Q: The target is the bacterial ribonuclease VapC: MSAKLVFVDTSAWIEYLNKTSHPAVKEVEESLMLNTAVTCKIVLAELLQGAKSEKEVELIKDLPSVVKVLEESPVVWQDAGLLANRLRKHGKTISLIDCYLAVLAKENKAAILTLDKHFEVIGNYI

The starting minibinder is: MSDEEDEIKFIFLLKEYDDKSPEEVAKEFAKIYGDDYEYEVGVSESEEDGDWVNVTIRKKKKQ

Co-folded model of the target and the binder:
């Protein structure tokens, strides 16, 4: 029961949906099997933005049937803005969306699964 | 060159893992990858939240 939630970000979803040889595919599959995979509406929107075919669009639209789409609390965007501000003041170039994802995952006590090295830095300032 | 290797990252708050050490949690995340993969653990202290952990899993280099 108490398996820890895994927030799958856009980069990890892309590898999984394309069924590449990247190790993230195995981790996404594991989290789906354990019913611990979570994501959010902005990640789904980014996936749709990048979709190249109608088949890919349909796959992405079906993800919420097997993945919990996290709800945001009233303060999540404020906290994301504050995080982005802290990062910029320390010379780090991290997007507001990545800050939002980090704050949302923290709020839901989820581990972040990502291929993006920039998320490593976020832990130092969140 | 080294930044293009296949890496996967987990970032999480250590206190959510029942007093396990960062290495214990990293081992659990890495267990499905087998002997061809290695992992590194980085720990960041947060005054507000306690320790944050970065686990990076990557394929071992062969000689």

A: Every structure and outcome here is a computed prediction, with no experimental confirmation.

Q: Does the binder replacement S46N give the target a stronger partner than the starting sequence?

A: Yes, a far stronger predicted partner. Binder S46, in the second strand, only grazes target I126. Asparagine hydrogen-bonds to the backbone of target G123 and I126, probably because its amide reaches farther. This design becomes the parent sequence.

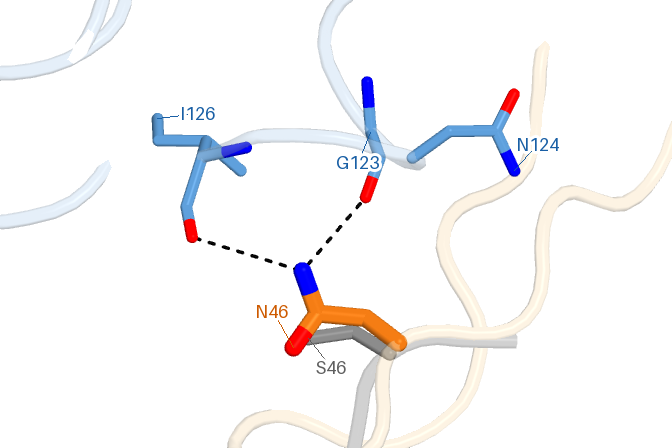
S46N beside target G123, N124 and I126, with the old side chain gray, the new one orange and target residues blue. Throughout, dashed lines are the polar contacts of just the one model drawn; the text goes by what most predictions agree on, which may be fewer bonds.

Q: If built, would E7D+E28F+T56K beat the parent sequence at binding?

A: Probably not; it is predicted to fall far short. The binder docks differently: its helix residue 28 leaves target M1 for D62, L63 and V66, and its loop residue 7 loses a backbone hydrogen bond to target H22. The phenylalanine may prefer another hydrophobic patch, but its effect is not isolated.

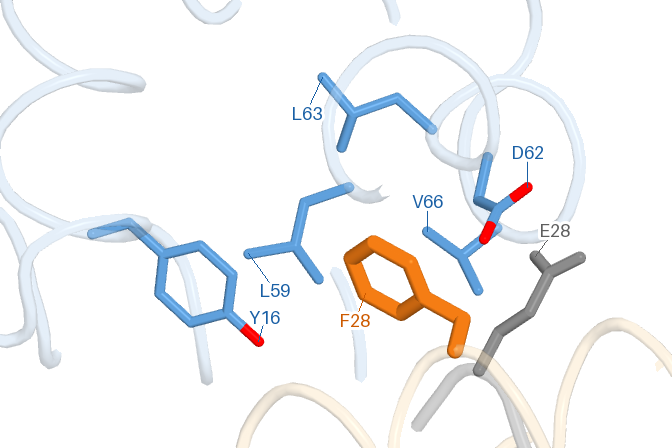
E28F near target D62, L63 and V66, with the old binder laid onto the new pose.

Q: Does E45Y+T56K enhance binding?

A: No, predicted binding is about the same, so the parent sequence stays. Binder K56, in the third strand, gains a salt bridge to target E120, while binder Y45 finds no lasting contact. Lost hydrogen bonds to target H22 and E27 may offset the gain.

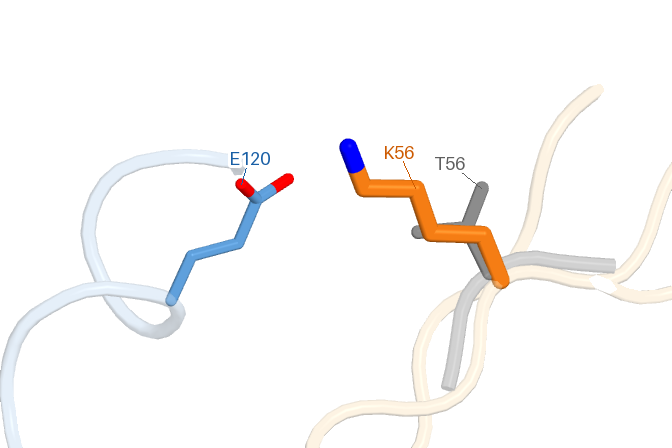
T56K beside target E120.

Q: Is I8L+I32Y+Y33R worse at binding than the parent sequence?

A: Yes, it is predicted to be worse. Binder L8 keeps the isoleucine's contacts, but Y32 loses most of the packing against target K26, E27 and E30. Binder R33 forms a salt bridge with target E27 yet abandons P23. The charge pair may not repay the loop's lost fit.

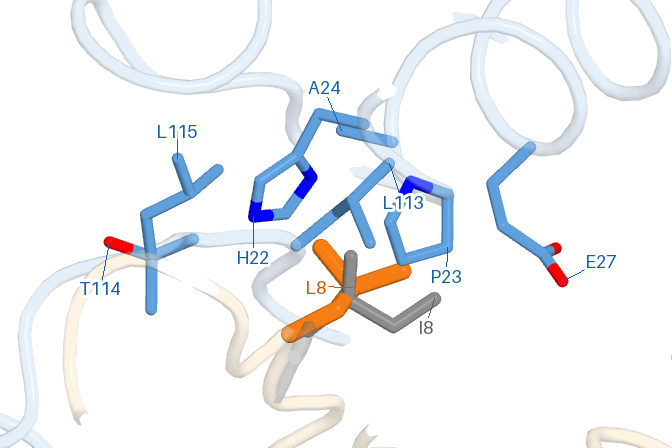
I8L among target H22, P23, A24, E27 and L113.

Q: How does F10N+E16M+Y37F affect binding?

A: Very unfavourably, in the prediction. In the parent sequence, binder F10 rests against target E27 and L113, binder E16 against target K109, and binder Y37 against target P23. The variant has no reliable placement, so there are no new contacts to explain the result.

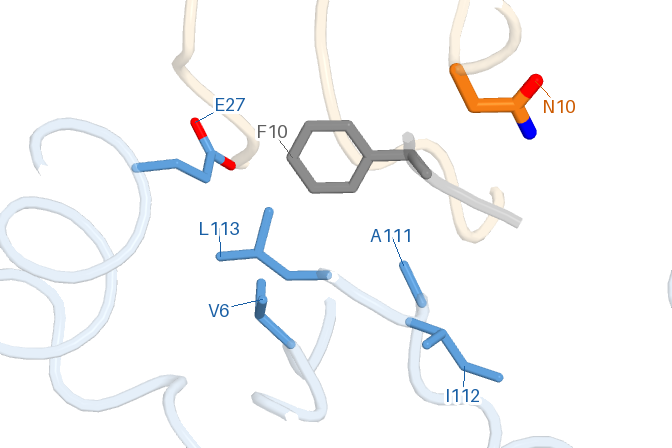
F10N with target V6, E27, A111, I112 and L113.

Q: Is K9Y+F29Y a tighter or looser binder than the parent sequence?

A: Tighter, as modelled, and both replacements carry forward. Binder position 9, in the first strand, keeps its backbone pairing with target T114, gives up a salt bridge to E120 and adds packing against L115. A broad ring may suit this stretch, though binder Y29, only brushing the target from the helix, could also contribute.

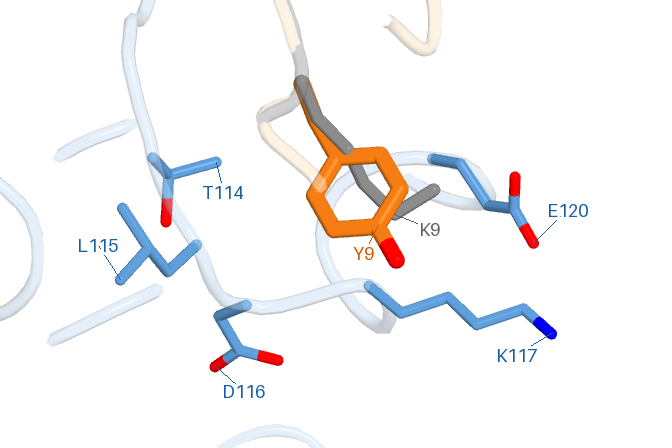
K9Y alongside target T114, L115, D116, K117 and E120.

Q: Does E16Q+E28Y give the target a stronger partner?

A: No, a weaker one is predicted. Binder Q16 still meets target K4 and K109, and binder Y28 still lies against target M1. Elsewhere, binder V25 gains target M1 and binder S44 loses target G123. These shifts do not clearly explain the decline.

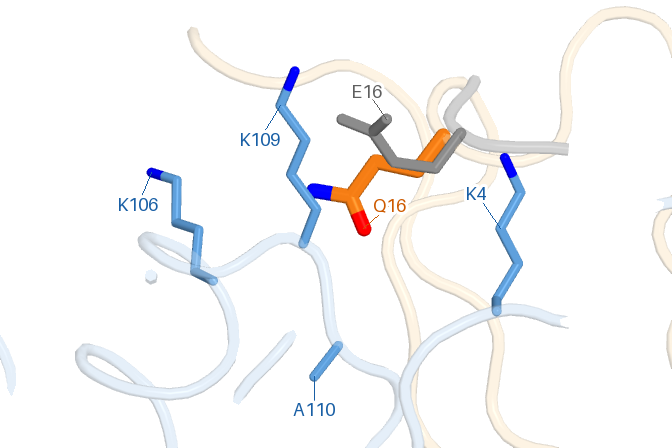
E16Q near target K4 and K109.

Q: Would I32Y+D49E, once built, outdo the parent sequence?

A: Probably not; its computed binding is far weaker. Binder E49 preserves the salt bridge to target K106, but binder Y32 merely skims target K26, and hydrogen bonds to target P23 and N124 disappear. Both designs containing I32Y lose packing there, suggesting that the ring fits this target helix poorly.

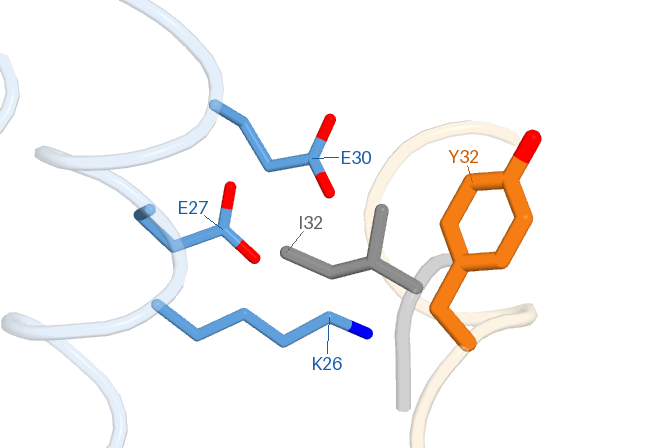
I32Y beside target K26, E27 and E30.

Q: Does E28R+Y33Q improve binding?

A: No, it reduces predicted binding. Binder R28 lets go of target M1. Binder Q33 hydrogen-bonds to target P23 and E27 but lacks the tyrosine's packing against K26 and E27. Contacts with target G123 also vanish, so several losses may contribute.

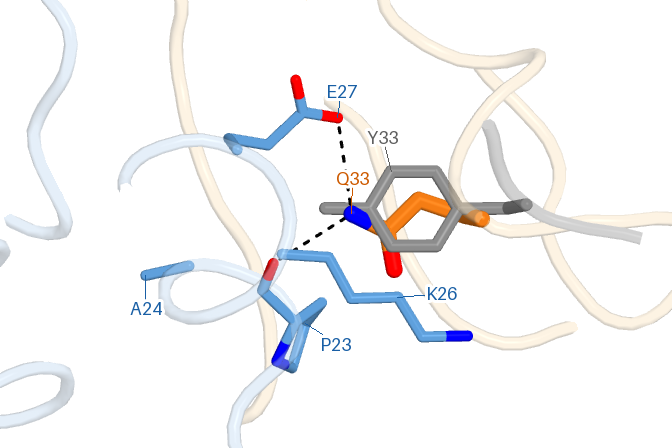
Y33Q with target P23, A24, K26 and E27.

Q: Is F12H+L13V a worse binder than the parent sequence?

A: Yes, far worse by prediction. In the parent's first strand, F12 covers target A111, while binder L13 has no persistent target contact. No dependable complex emerges for the variant, so lost hydrophobic cover or a disturbed binder fold are only guesses.

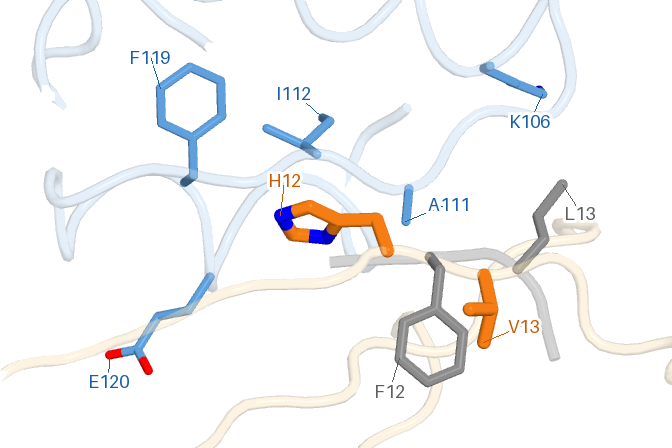
F12H+L13V laid onto the earlier design's pose, near target A111, I112 and F119.

Q: What is the effect of D49Y on binding?

A: Unfavourable: modelled binding suffers greatly. The tyrosine, in the binder's third strand, still touches target K106 but cannot make the aspartate's salt bridge, and contacts with target G123 are lost too. This lone replacement suggests that the negative charge matters.

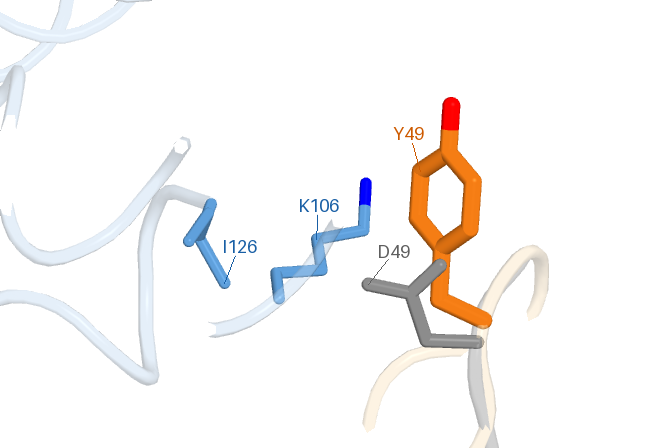
D49Y beside target K106 and I126.

Q: Does F10L+E16D+E45P bind more tightly or more loosely than the parent sequence?

A: More tightly, as predicted, making it the new parent sequence. Binder L10 keeps target L113 but releases E27, which regains its hydrogen bond with binder Y33. Binder D16 retains the glutamate's contacts. The backbone of binder P45 takes over from S44 in hydrogen-bonding to target N124. Proline may steady that geometry, but no single replacement can take the credit.

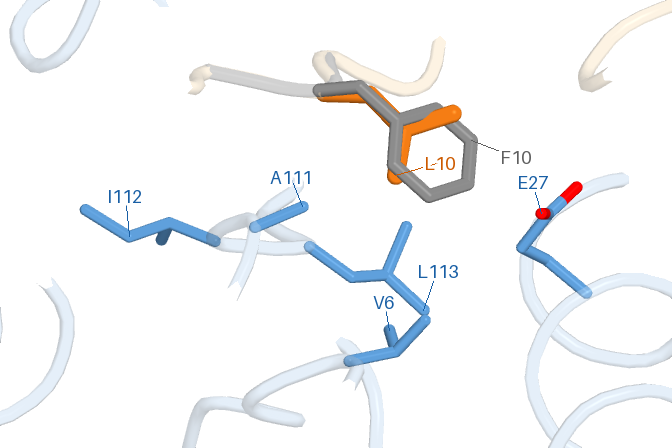
F10L among target V6, E27, A111, I112 and L113.

Q: Does D6V+Y37W make a stronger partner for the target?

A: No, it is expected to be weaker. Binder position 6 touches target H22 and P23 before and after, and binder position 37 stays against target P23. The contacts leave this loss unexplained.

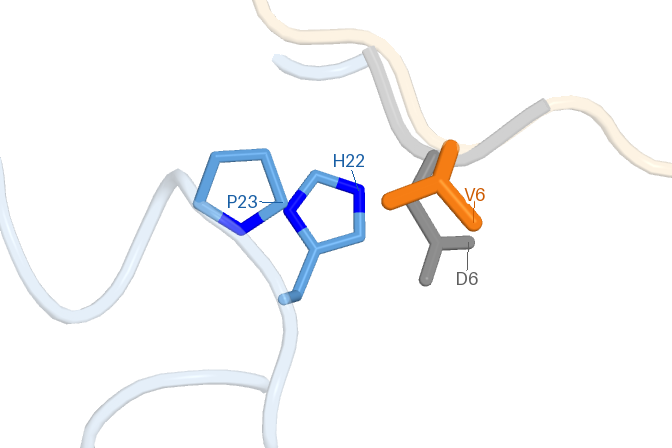
D6V next to target H22 and P23.

Q: Assuming Y9R+F12Y+P45I were built, would it beat the parent sequence?

A: Probably not; predicted binding falls short. Binder R9 forms a salt bridge with target E120 but packs less broadly and sits near the like charge of target K117. Binder Y12 stays on target A111, while binder I45 loses the hydrogen bond to target N124. Repulsion and lost contacts may both count.

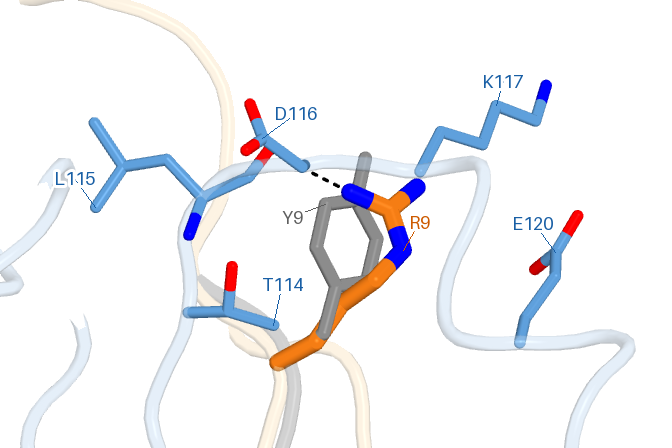
Y9R with target T114, L115, K117 and E120.

Q: Does P45L+N46Y enhance binding?

A: No, computed binding drops sharply. Binder Y46 spreads over target N124, Y125 and I126, hydrogen-bonding to the backbone of Y125 and I126 instead of G123. Binder L45 loses target N124, although binder S44 bonds to it again. The added contacts apparently cannot replace the earlier arrangement.

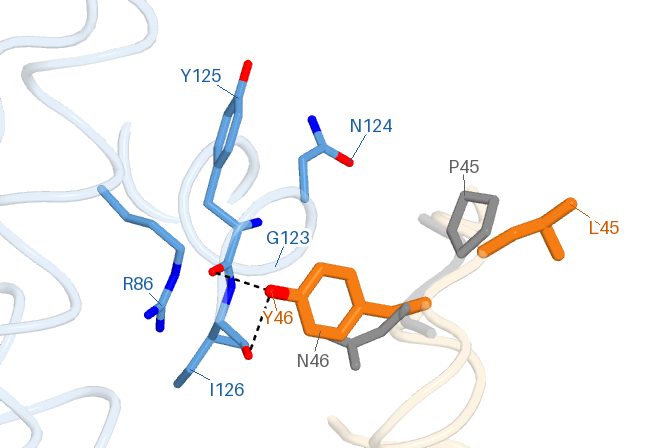
P45L+N46Y near target G123, N124, Y125 and I126.

Q: Is Y33E worse at binding than the parent sequence?

A: Yes, it is predicted to be far worse. Binder Y33 lies against target P23 and K26 and hydrogen-bonds to E27 and the P23 backbone. Glutamate keeps none of this, plausibly because it lacks the ring and is repelled by target E27.

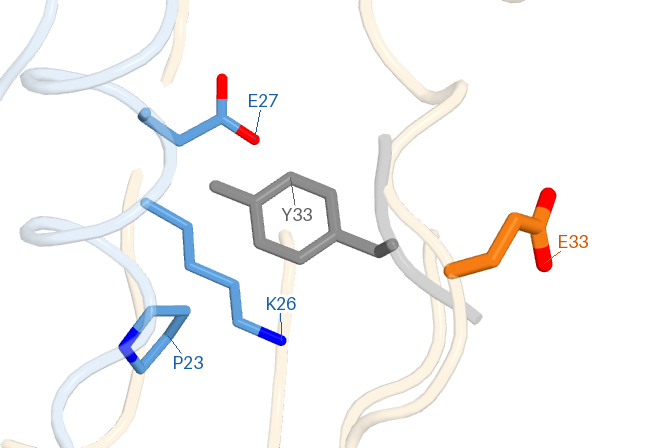
Y33E beside target P23, K26 and E27.

Q: Which design is best overall?

A: The one carrying K9Y+F10L+E16D+F29Y+E45P+S46N. It is predicted to bind far better than the start, with a confidently modelled interface: MSDEEDEIYLIFLLKDYDDKSPEEVAKEYAKIYGDDYEYEVGVSPNEEDGDWVNVTIRKKKKQ

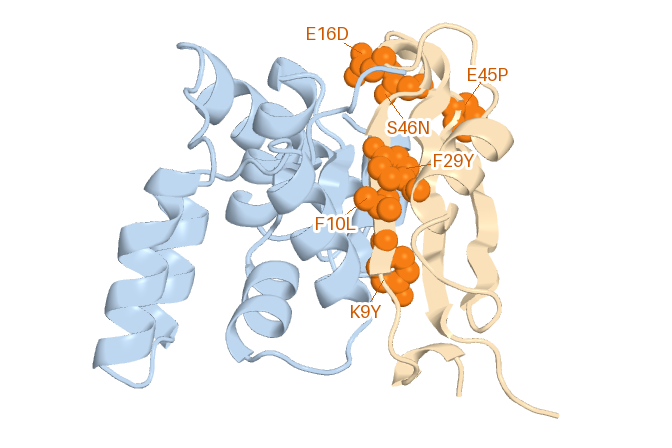
The final complex, with the target pale blue, the binder pale orange and side chains that differ from the start as orange spheres.

Q: What does this target want from a binder?

A: The predictions favour a binder strand whose residues 9 and 11 pair with the backbone of target T114 and I112, carrying hydrophobic or aromatic side chains: I8, Y9, L10, I11 and F12. Against the target helix from P23 to E30, they favour a branched aliphatic residue at binder position 32 and a tyrosine at 33 that both packs and hydrogen-bonds.

Near the target's C-terminus, they favour binder N46, whose amide reaches the target G123 backbone, with binder P45 and W52 nearby. An acidic binder residue 49 should face target K106. The evidence is clearest for binder positions 33, 46 and 49, each changed alone.

The predictions disfavour glutamate at binder position 33 and tyrosine at 49. Less certainly, since these come with other replacements, they also disfavour tyrosine at 32 or 46, arginine at 9, and more polar side chains at 10 or 12.